Study guide: a small protein binder against a helix-turn-helix domain

The target is an HTH cro/C1-type domain-containing protein from Eubacteriales; domains of this family typically bind DNA. The chemical problem is one of contrasts. The site on the target has a greasy strip, V9, I12 and L13, but this strip is hemmed in by polar N5 and T18 and by the positive charges of K6, K8, K17 and R33. A binder has to cover the grease without stranding charge on it, and answer the positive charges without giving up its fit. Everything below, the structures and the outcomes alike, is computed by a structure prediction model, and no assay has tested any of it.

Target sequence: MGVSNKIKVLLILHNKKTADLAPCLDISVQGVRNKFTRNSFSADDLIKIADFLDCELAFILSDTQRISLALSDLRQDAKKSTDEKE

The binder is a minibinder of 92 residues. In the starting design, Y31, I39, F54, I62 and W64 lie against the greasy strip, while a run of acidic residues, including D34, D35, D37 and E60, faces the polar and positive rim. Each round below applies one or two swaps to the best design so far, and a variant is carried forward only if it is predicted to do better.

Starting design: QTLRFVIGDDDSVRAEDSSGARIESKSVRRYVDDDGDHIIAYTLTVEKNRISIFVTEDGEVIVWVQQRGKKIDVEAEVEGGKLKKRFKEDEQ

Folding the sequences together gives this model.
């Protein structure tokens, strides 16, 4: 229910599988399943999914105005591998 | 200006709005994802607009409209709540 169902529809529309989100989100396949079960996709997750599907993630203010979210909006630790630190 | 559709347990789709909108084409596809979850997609053409209505196992209805002309708003619902029967038929 909720965001998880919309993500499933987006995957269908782009001919992708739920397991394809594992490399996209840099987590295990079971981690992806847990996010679907708990409806626990974060804002960073949604930004990564939108980029993976070549979709725009945006707040739509009017017919002519929107504020988009992009990979540049990811938290610093989400953009860099943790292998640089510890 | 808002088109409303009702989905029956026989995969029928009918318009209930006062505009007199006519469904020019209809197709139905059933999806099972790699976790075994079922989604049914009803795709309609109405005055050149393509409308996709997705029904999930938990009863959520998700609508996607490809606008080709005048902007329309679309709403949809499942008649009678017979989702279990519809998903059982995927094995046939």
């Amino acid at each position: 229910m909720g965001v998880s169902n919309k993500i499933k529809v987006l995957l269908i529309l782009h001919n992708k599988k739920t397991a394809d989100l594992a490399p996209c989100l840099d987590i295990s396949v079971q981690g992806v399943r847990n996010k679907f079960t708990r409806n626990s996709f974060s804002a960073d997750d949604l930004i990564k999914i939108a980029d993976f599907l070549d979709c725009e993630l945006a707040f739509i203010l009017s017919d002519t105005q929107r504020i988009s979210l992009a990979l540049s909006d990811l938290r610093q630790d989400a953009k860099k591998s943790t292998d640089e630190k510890e | 200006q808002t088109l409303r559709f009702v989905i029956g347990d026989d995969d029928s789709v009918r318009a209930e709005d006062s505009s007199g909108a006519r469904i020019e084409s209809k197709s139905v596809r059933r999806y099972v994802d790699d976790d075994g979850d079922h989604i049914i997609a009803y795709t309609l053409t109405v005055e050149k607009n393509r409308i996709s209505i997705f029904v999930t196992e938990d009863g959520e209805v998700i609508v996607w409209v490809q606008q080709r002309g005048k902007k329309i708003d679309v709403e949809a619902e499942v008649e009678g709540g017979k989702l279990k029967k519809r998903f059982k038929e995927d094995e046939q």

Problem: Start with two acidic positions in binder loops. D35K reverses a charge, and D58E keeps the charge but lengthens the side chain. Does the pair D35K and D58E leave predicted binding unchanged?

Solution: No, predicted binding goes down, and the starting design stays the best so far. D35 had a salt bridge with the target's R33 and a hydrogen bond to T18; K35 instead sits near K8, another positive charge. D58 had hydrogen bonds to N5 and to the backbone of M1, and E58 keeps only a marginal contact with N5. Like charges near each other probably hurt, but the swaps came together, so neither can be blamed alone.

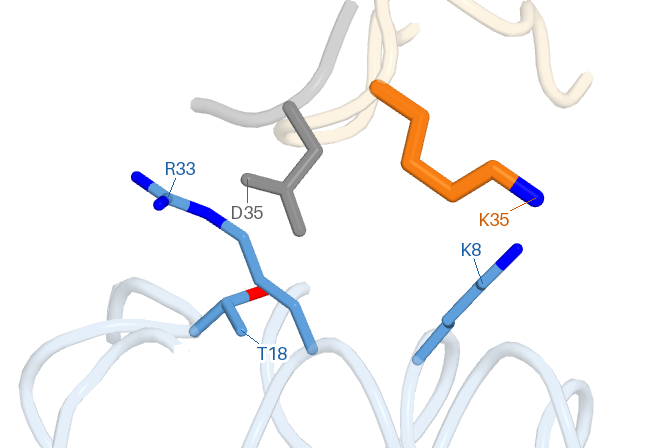
Close-up of D35K with the target's K8, T18 and R33; the old side chain is gray, the new one orange and the target's residues blue. In every panel, a dashed line is a polar contact in that particular model; the text goes by what most predictions agree on, which may be fewer bonds.

Problem: Y31 sits on strand 3 of the binder. How would Y31W, which trades one aromatic ring for a larger one, change the predicted interaction with the target?

Solution: It would weaken it, by prediction, so Y31 stays. Both the old tyrosine and the new tryptophan rest against the target's I12, so the direct contact survives. The differences lie elsewhere: D35 no longer lies against R33, nor D58 against M1. The larger ring may disturb its surroundings, but the contacts don't settle the matter.

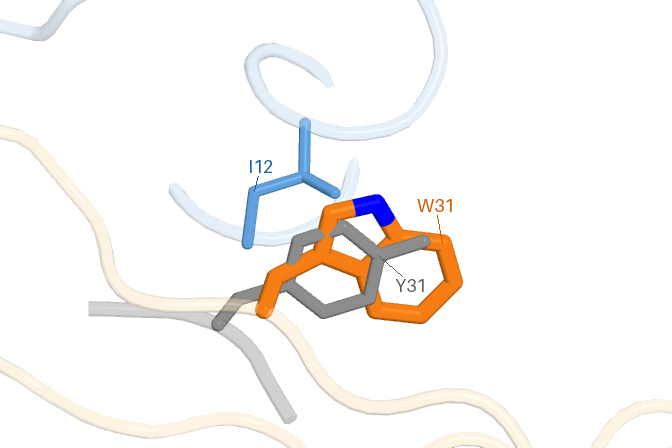
Close-up of Y31W beside the target's I12.

Problem: I62, on strand 6, is a greasy residue. Does the I62K variant bind the target more tightly, by prediction, than the best design so far does?

Solution: No, much less tightly, and the swap is dropped. I62 nestles against the target's N5, K6 and V9. With K62 the model can no longer place the binder with confidence, so there are no new contacts to read. The likely reason is charge: a lysine here would have to sit beside greasy V9 and positive K6.

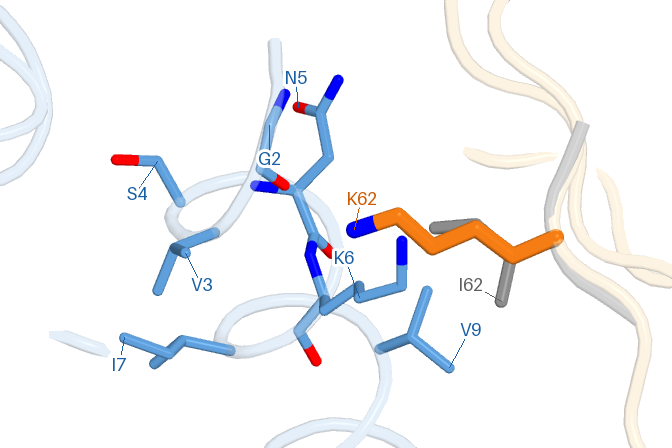
Close-up of I62K, laid onto the earlier design's pose, among target residues that include N5, K6 and V9.

Problem: Stay at position 62. I62V keeps the side chain greasy but makes it slightly smaller. Does I62V leave predicted binding unchanged?

Solution: No, predicted binding goes up, and the variant with V62 becomes the best design so far. V62 touches the same three target residues as I62 did: N5, K6 and V9. Nearby, E60 gains a contact with M1 while D58 loses one. The contact list hardly explains the gain; a slightly smaller side chain may simply fit more comfortably.

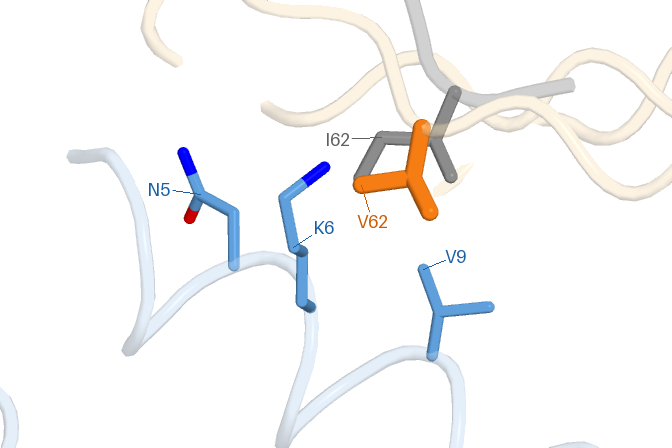
Close-up of I62V with the target's N5, K6 and V9.

Problem: Return to the loop at D35, this time with a neutral replacement. How would D35T change the predicted interaction with the target?

Solution: It likely wouldn't change it: the variant comes out about the same, and D35 is kept. D35 pairs with the target's R33 through a salt bridge and hydrogen-bonds to T18. T35 gives up both and merely rests against T18. Since losing the charge pair costs so little in the prediction, that salt bridge is probably not a main support of the interface.

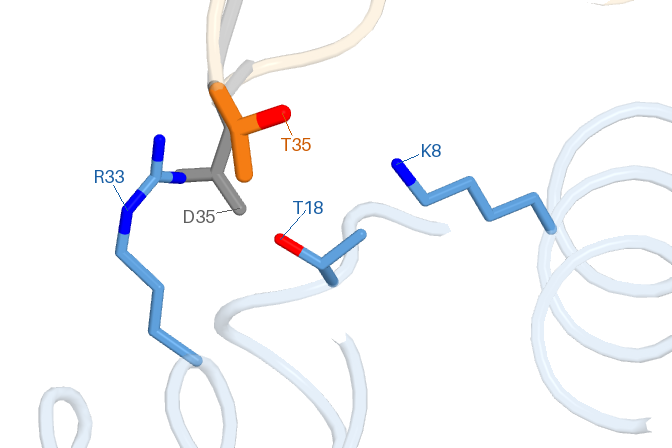
Close-up of D35T with the target's K8, T18 and R33.

Problem: Two aspartates become large aromatics: D34W in a loop and D37Y on strand 4. Does the variant with D34W and D37Y bind the target more tightly, by prediction, than the best design so far does?

Solution: No, far less tightly, and neither swap is kept. D34 hydrogen-bonds to T18 and to the backbone of T18 and A19, and also touches K17. W34 keeps a hydrogen bond to T18 and leans on R33, but the backbone bonds are gone. D37 loses its salt bridge with K8, and Y37 only lies against that lysine, although D33 now forms a salt bridge there. Losing acidic groups beside a polar, positive rim is a plausible cause, with the blame unassigned between the two.

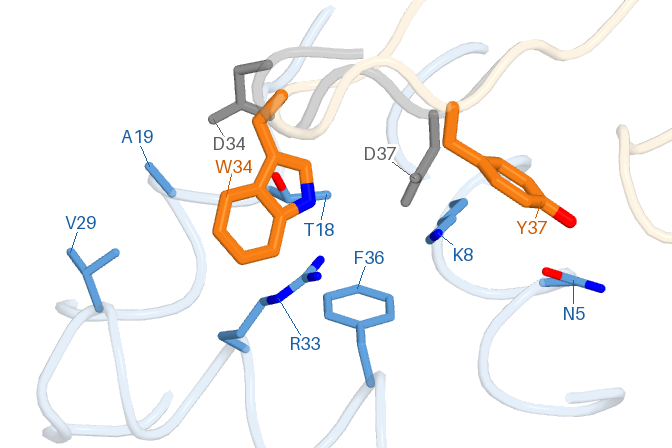
Close-up of D34W and D37Y, with target residues that include K8, T18, A19 and R33.

Problem: D33S, on strand 3, removes a charge, and V62I, on strand 6, restores the isoleucine of the starting design. Does this pair leave predicted binding unchanged?

Solution: No, predicted binding goes down, and the best design so far stands. D33 has only a glancing contact with K8 and T18, and S33 has no steady one. I62 still touches N5 and K6 but not V9, and E60 loses its contact with M1. The drop agrees with the earlier gain from I62V, so the isoleucine probably contributes; what D33S adds can't be told from this round.

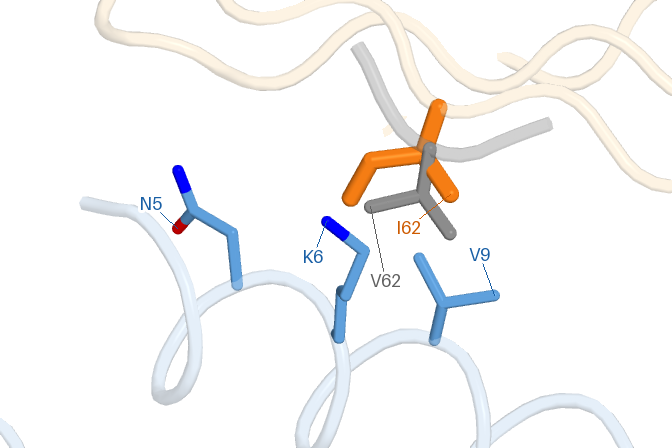
Close-up of V62I with the target's N5, K6 and V9.

Problem: D37, on strand 4, is now tested by itself. How would D37W change the predicted interaction with the target?

Solution: It would weaken it, by prediction, and D37 stays. The aspartate makes a salt bridge with the target's K8. W37 lies against K8 and N5 instead, a broader contact but one without charge. D33 picks up a salt bridge with K8, yet this doesn't make up the difference. An acid at position 37 seems to suit the lysine better than a large neutral ring.

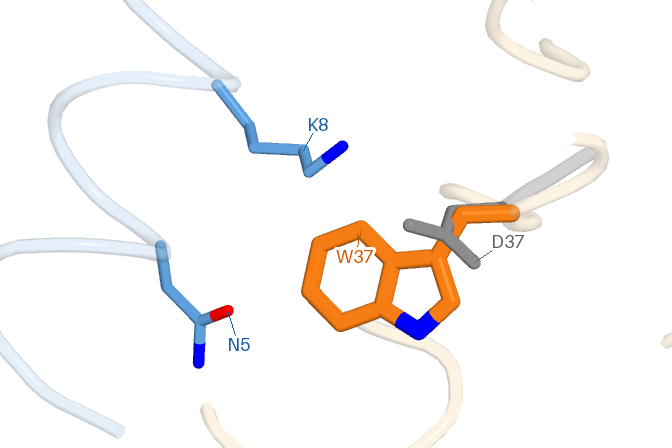
Close-up of D37W with the target's N5 and K8.

Problem: T56V, on strand 5, replaces a hydroxyl with a methyl group, and K84Y changes a residue on the binder's helix. Does the variant with T56V and K84Y bind the target more tightly, by prediction, than the best design so far does?

Solution: No, far less tightly, so both swaps are dropped. T56 touches the target's N5 and hydrogen-bonds to it; V56 keeps the touch but can't make the bond. Position 84 has no steady contact with the target before or after. The lost hydrogen bond to a polar partner is a reasonable suspect, but K84Y could also matter through the binder's own fold.

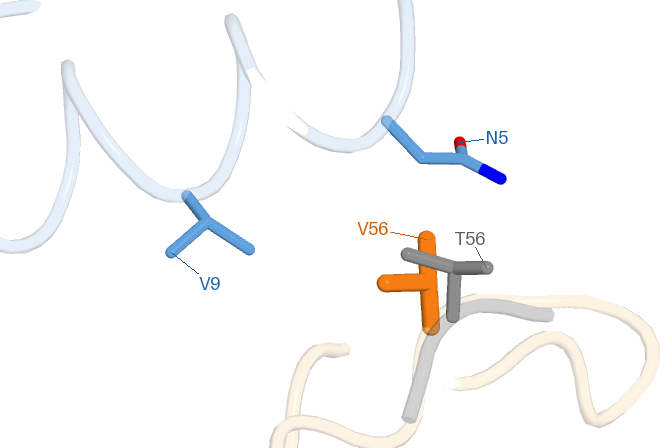
Close-up of T56V with the target's N5 and V9.

Problem: D33, on strand 3, is swapped alone for a large aromatic. Does D33W leave predicted binding unchanged?

Solution: No, predicted binding goes down sharply, and D33 is kept. W33 gains a good deal of contact, with the target's K8, L11 and I12, where D33 had only a light touch on K8 and T18. But its neighbour D34 loses its contacts with K17 and T18 and its hydrogen bond to the backbone of T18. The bulky ring probably gains its own contacts at the expense of D34.

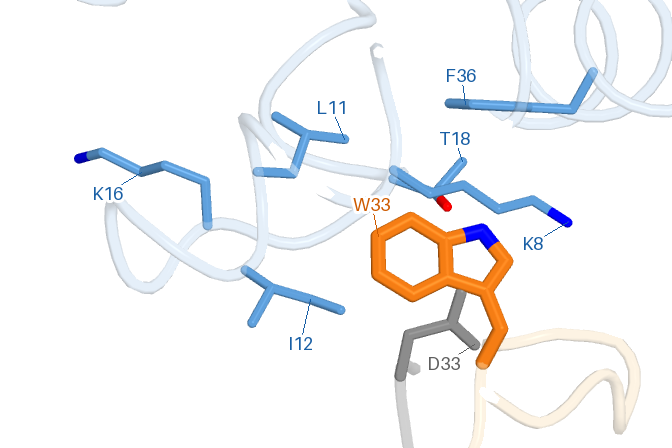
Close-up of D33W, with target residues that include K8, L11, I12 and T18.

Problem: D33N, on strand 3, removes a charge but keeps the size, and F54L, on strand 5, trades a ring for a smaller greasy chain. How would the two together change the predicted interaction with the target?

Solution: They would weaken it greatly, by prediction, and the best design so far is unchanged. F54 lies against the target's V9 and L13, in the greasy strip, while D33 touches the target only lightly. In the variant the model loses confidence in where the binder sits, so the new contacts can't be read. Losing the aromatic ring may be the greater harm, but this round can't separate the swaps.

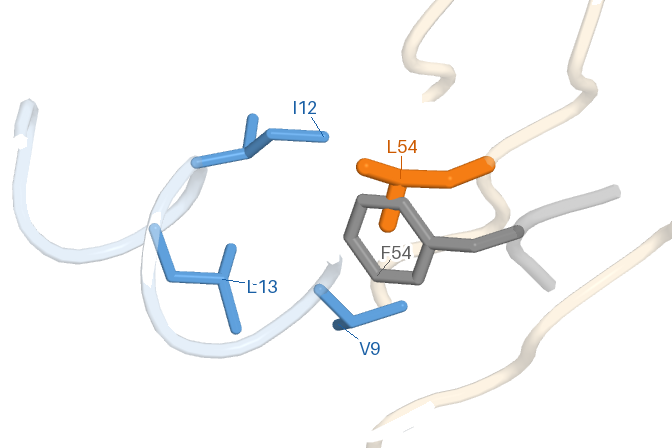
Close-up of F54L with the target's V9, I12 and L13.

Problem: D34, in the loop, is swapped alone for a tyrosine. Does the D34Y variant bind the target more tightly, by prediction, than the best design so far does?

Solution: No, far less tightly, and D34 stays. The aspartate's bonds to T18 and to the backbone of T18 and A19 disappear, as does its contact with K17. Y34 turns to R33 instead, touching it and hydrogen-bonding to it. D35 then loses its own salt bridge with R33 and its bond to T18, while D33 gains a salt bridge with K8. A neutral ring probably can't replace a small acid that serves several polar partners.

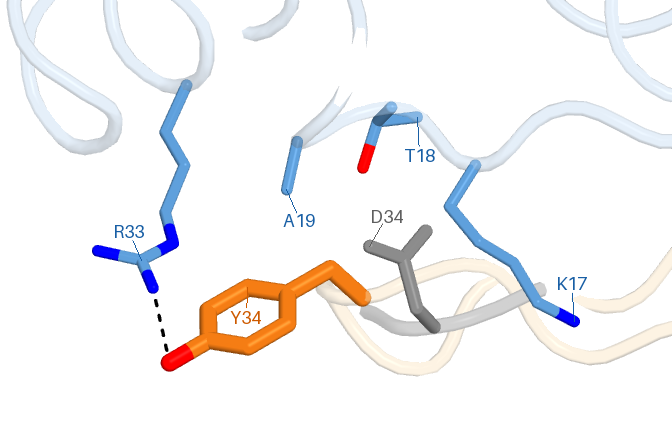
Close-up of D34Y with the target's K17, T18, A19 and R33.

Problem: F54Y, on strand 5, adds a hydroxyl to an aromatic ring, and E60K, on strand 6, reverses a charge. Does this pair leave predicted binding unchanged?

Solution: No, predicted binding goes down sharply, and both original residues stay. F54 covers V9 and L13; E60 hydrogen-bonds to N5 and to the backbone of M1 and G2. With both swaps in place the model has no trustworthy placement for the binder. A polar group against grease and a lysine in place of a well-connected acid are both plausible faults, and they can't be told apart here.

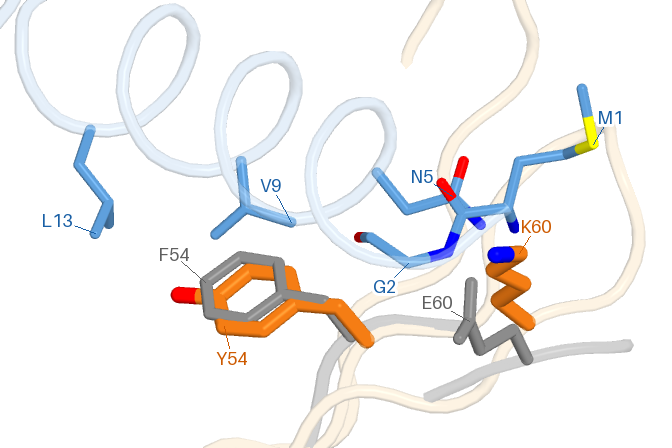
Close-up of F54Y and E60K, laid onto the earlier design's pose, with the target's M1, G2, N5, V9 and L13.

Problem: K26Y changes a residue on strand 3, and T56I puts a greasy, branched side chain on strand 5. How would the two together change the predicted interaction with the target?

Solution: They would weaken it greatly, by prediction, and neither is carried forward. Position 26 has no steady contact with the target either way. I56 still touches N5 but loses the hydrogen bond that T56 makes, and D35 loses its bond to T18. This resembles the T56V round: a greasy residue facing a polar one probably wastes a hydrogen bond, though again a second swap came along.

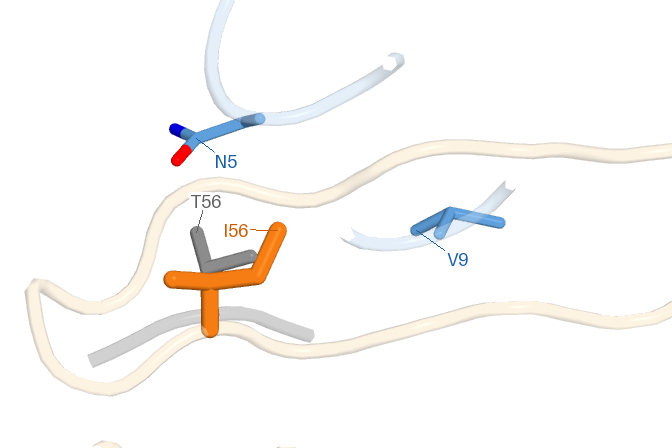
Close-up of T56I with the target's N5 and V9.

Problem: D9P changes a residue on strand 1, and W64H, on strand 6, replaces a large aromatic with a smaller, more polar one. Does the variant with D9P and W64H bind the target more tightly, by prediction, than the best design so far does?

Solution: Yes, more tightly, and this variant becomes the best design so far. Position 9 has no steady contact with the target before or after. H64 rests against L13, just as W64 did. The contacts therefore don't explain the gain, and the round doesn't show which swap earns it, or whether both are needed.

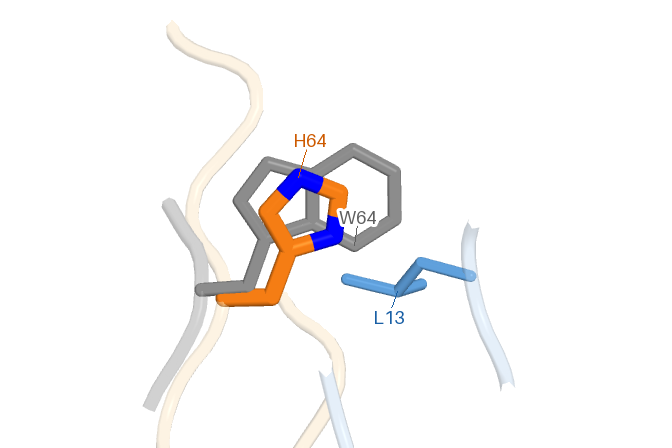
Close-up of W64H beside the target's L13.

Problem: I39L, on strand 4, reshapes a greasy side chain, and V62F, on strand 6, puts in a much larger one. Does this pair leave predicted binding unchanged?

Solution: No, predicted binding goes down sharply, and both swaps are dropped. I39 touches K8 and I12, while L39 keeps only I12. F62 still meets N5, K6 and V9, as V62 did, but D34 loses its contact with K17. The larger ring may crowd a place that suits a small residue, though the share due to I39L is unknown.

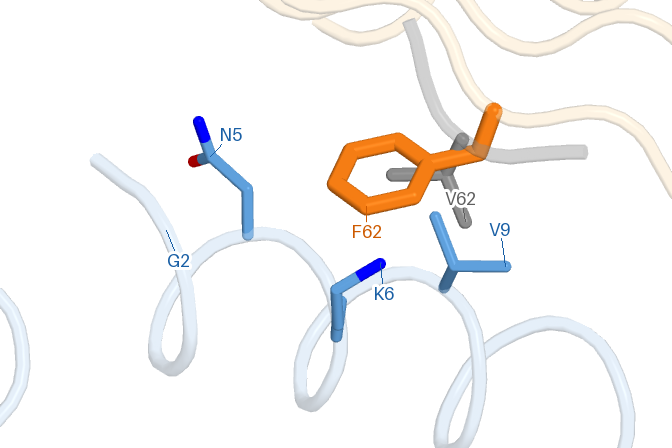
Close-up of V62F with the target's G2, N5, K6 and V9.

Problem: F54, on strand 5, is now swapped alone. How would F54M, greasy but without a ring, change the predicted interaction with the target?

Solution: It would weaken it greatly, by prediction, and F54 stays. The phenylalanine spans V9 and L13; M54 reaches V9 but not L13. E60 gains a contact with N5, which is no remedy. Being greasy is evidently not enough here, and the flat aromatic ring itself probably matters.

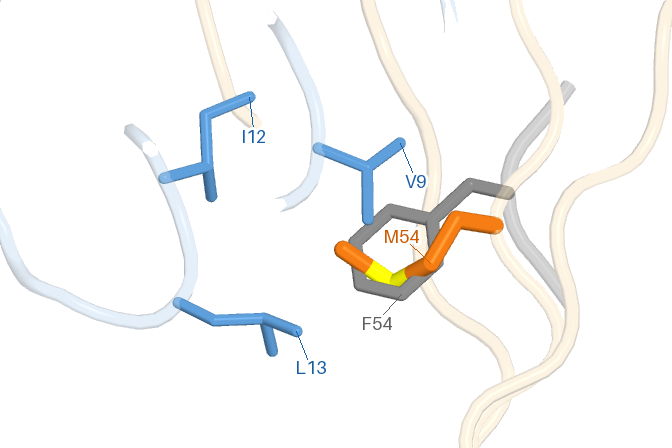
Close-up of F54M with the target's V9, I12 and L13.

Problem: H64, on strand 6, is swapped for a purely greasy residue. Does the H64I variant bind the target more tightly, by prediction, than the best design so far does?

Solution: No, less tightly, so the histidine is kept. H64 and I64 both rest against the target's L13, and no other contact is seen to change. The contacts leave the drop unexplained. It does show that a greasier side chain beside a greasy partner isn't automatically an improvement.

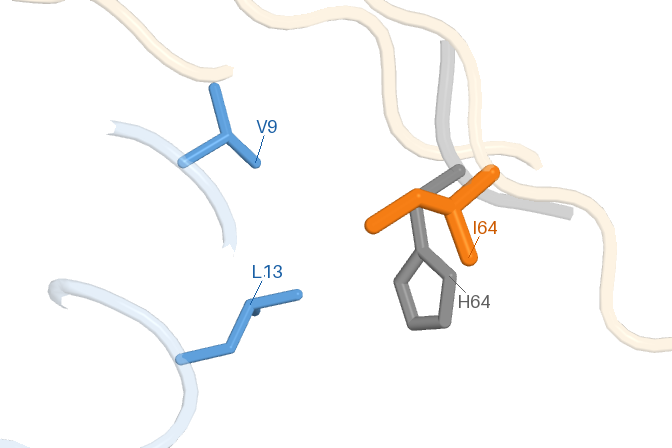
Close-up of H64I with the target's V9 and L13.

Problem: V62, on strand 6, is swapped for an acid. Does V62E leave predicted binding unchanged?

Solution: No, predicted binding goes down sharply, and V62 stays. E62 does form a salt bridge with the target's K6 and still touches K6 and V9, but it loses N5. Elsewhere F54 gains I12 and D34 loses K17. Placing a charge against greasy V9 probably costs more than the new salt bridge returns.

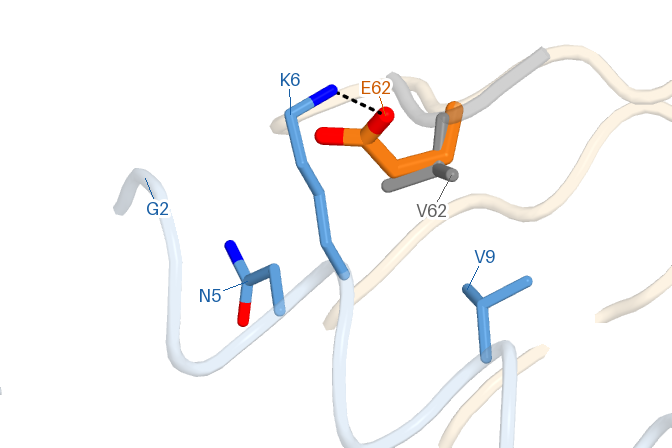
Close-up of V62E with the target's G2, N5, K6 and V9.

The overall best is the variant from the round with D9P and W64H, which also carries the earlier I62V. It is predicted to bind far better than the starting design, and the model is confident in its interface.

Final design: QTLRFVIGPDDSVRAEDSSGARIESKSVRRYVDDDGDHIIAYTLTVEKNRISIFVTEDGEVVVHVQQRGKKIDVEAEVEGGKLKKRFKEDEQ

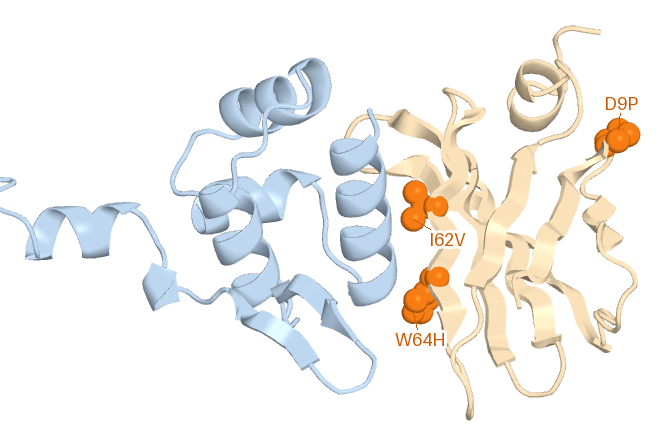
The whole final complex, with the target in pale blue, the binder in pale orange and the side chains that differ from the start as orange spheres.

What does this target want from a binder? The predictions favor a greasy core with an acidic, polar rim. In the core, position 54 needs an aromatic, greasy ring over V9 and L13: methionine alone fails badly, and leucine and tyrosine fail in company with other swaps. Position 62 wants a small greasy residue near N5, K6 and V9. Valine is favored over isoleucine, either charge is strongly disfavored, and phenylalanine does badly alongside I39L. Y31 is preferred to tryptophan against I12. At position 64, isoleucine is worse than histidine; histidine's advantage over tryptophan is less certain, because D9P came with it.

Around the rim, D34 looks hardest to replace, since large aromatics there lose its bonds around T18 and A19. D37 suits K8 better than tryptophan does. Position 33 should not take a tryptophan, however many contacts it gains. Position 35 tolerates threonine, while the lysine tested there, together with D58E, does worse. Threonine at 56 seems to be wanted for its hydrogen bond to N5, and E60 for its polar contacts around M1 and N5, though both lessons rest on paired swaps. The things to avoid are charge pressed against the greasy strip, bulk that displaces D34, and the assumption that more contact means stronger predicted binding.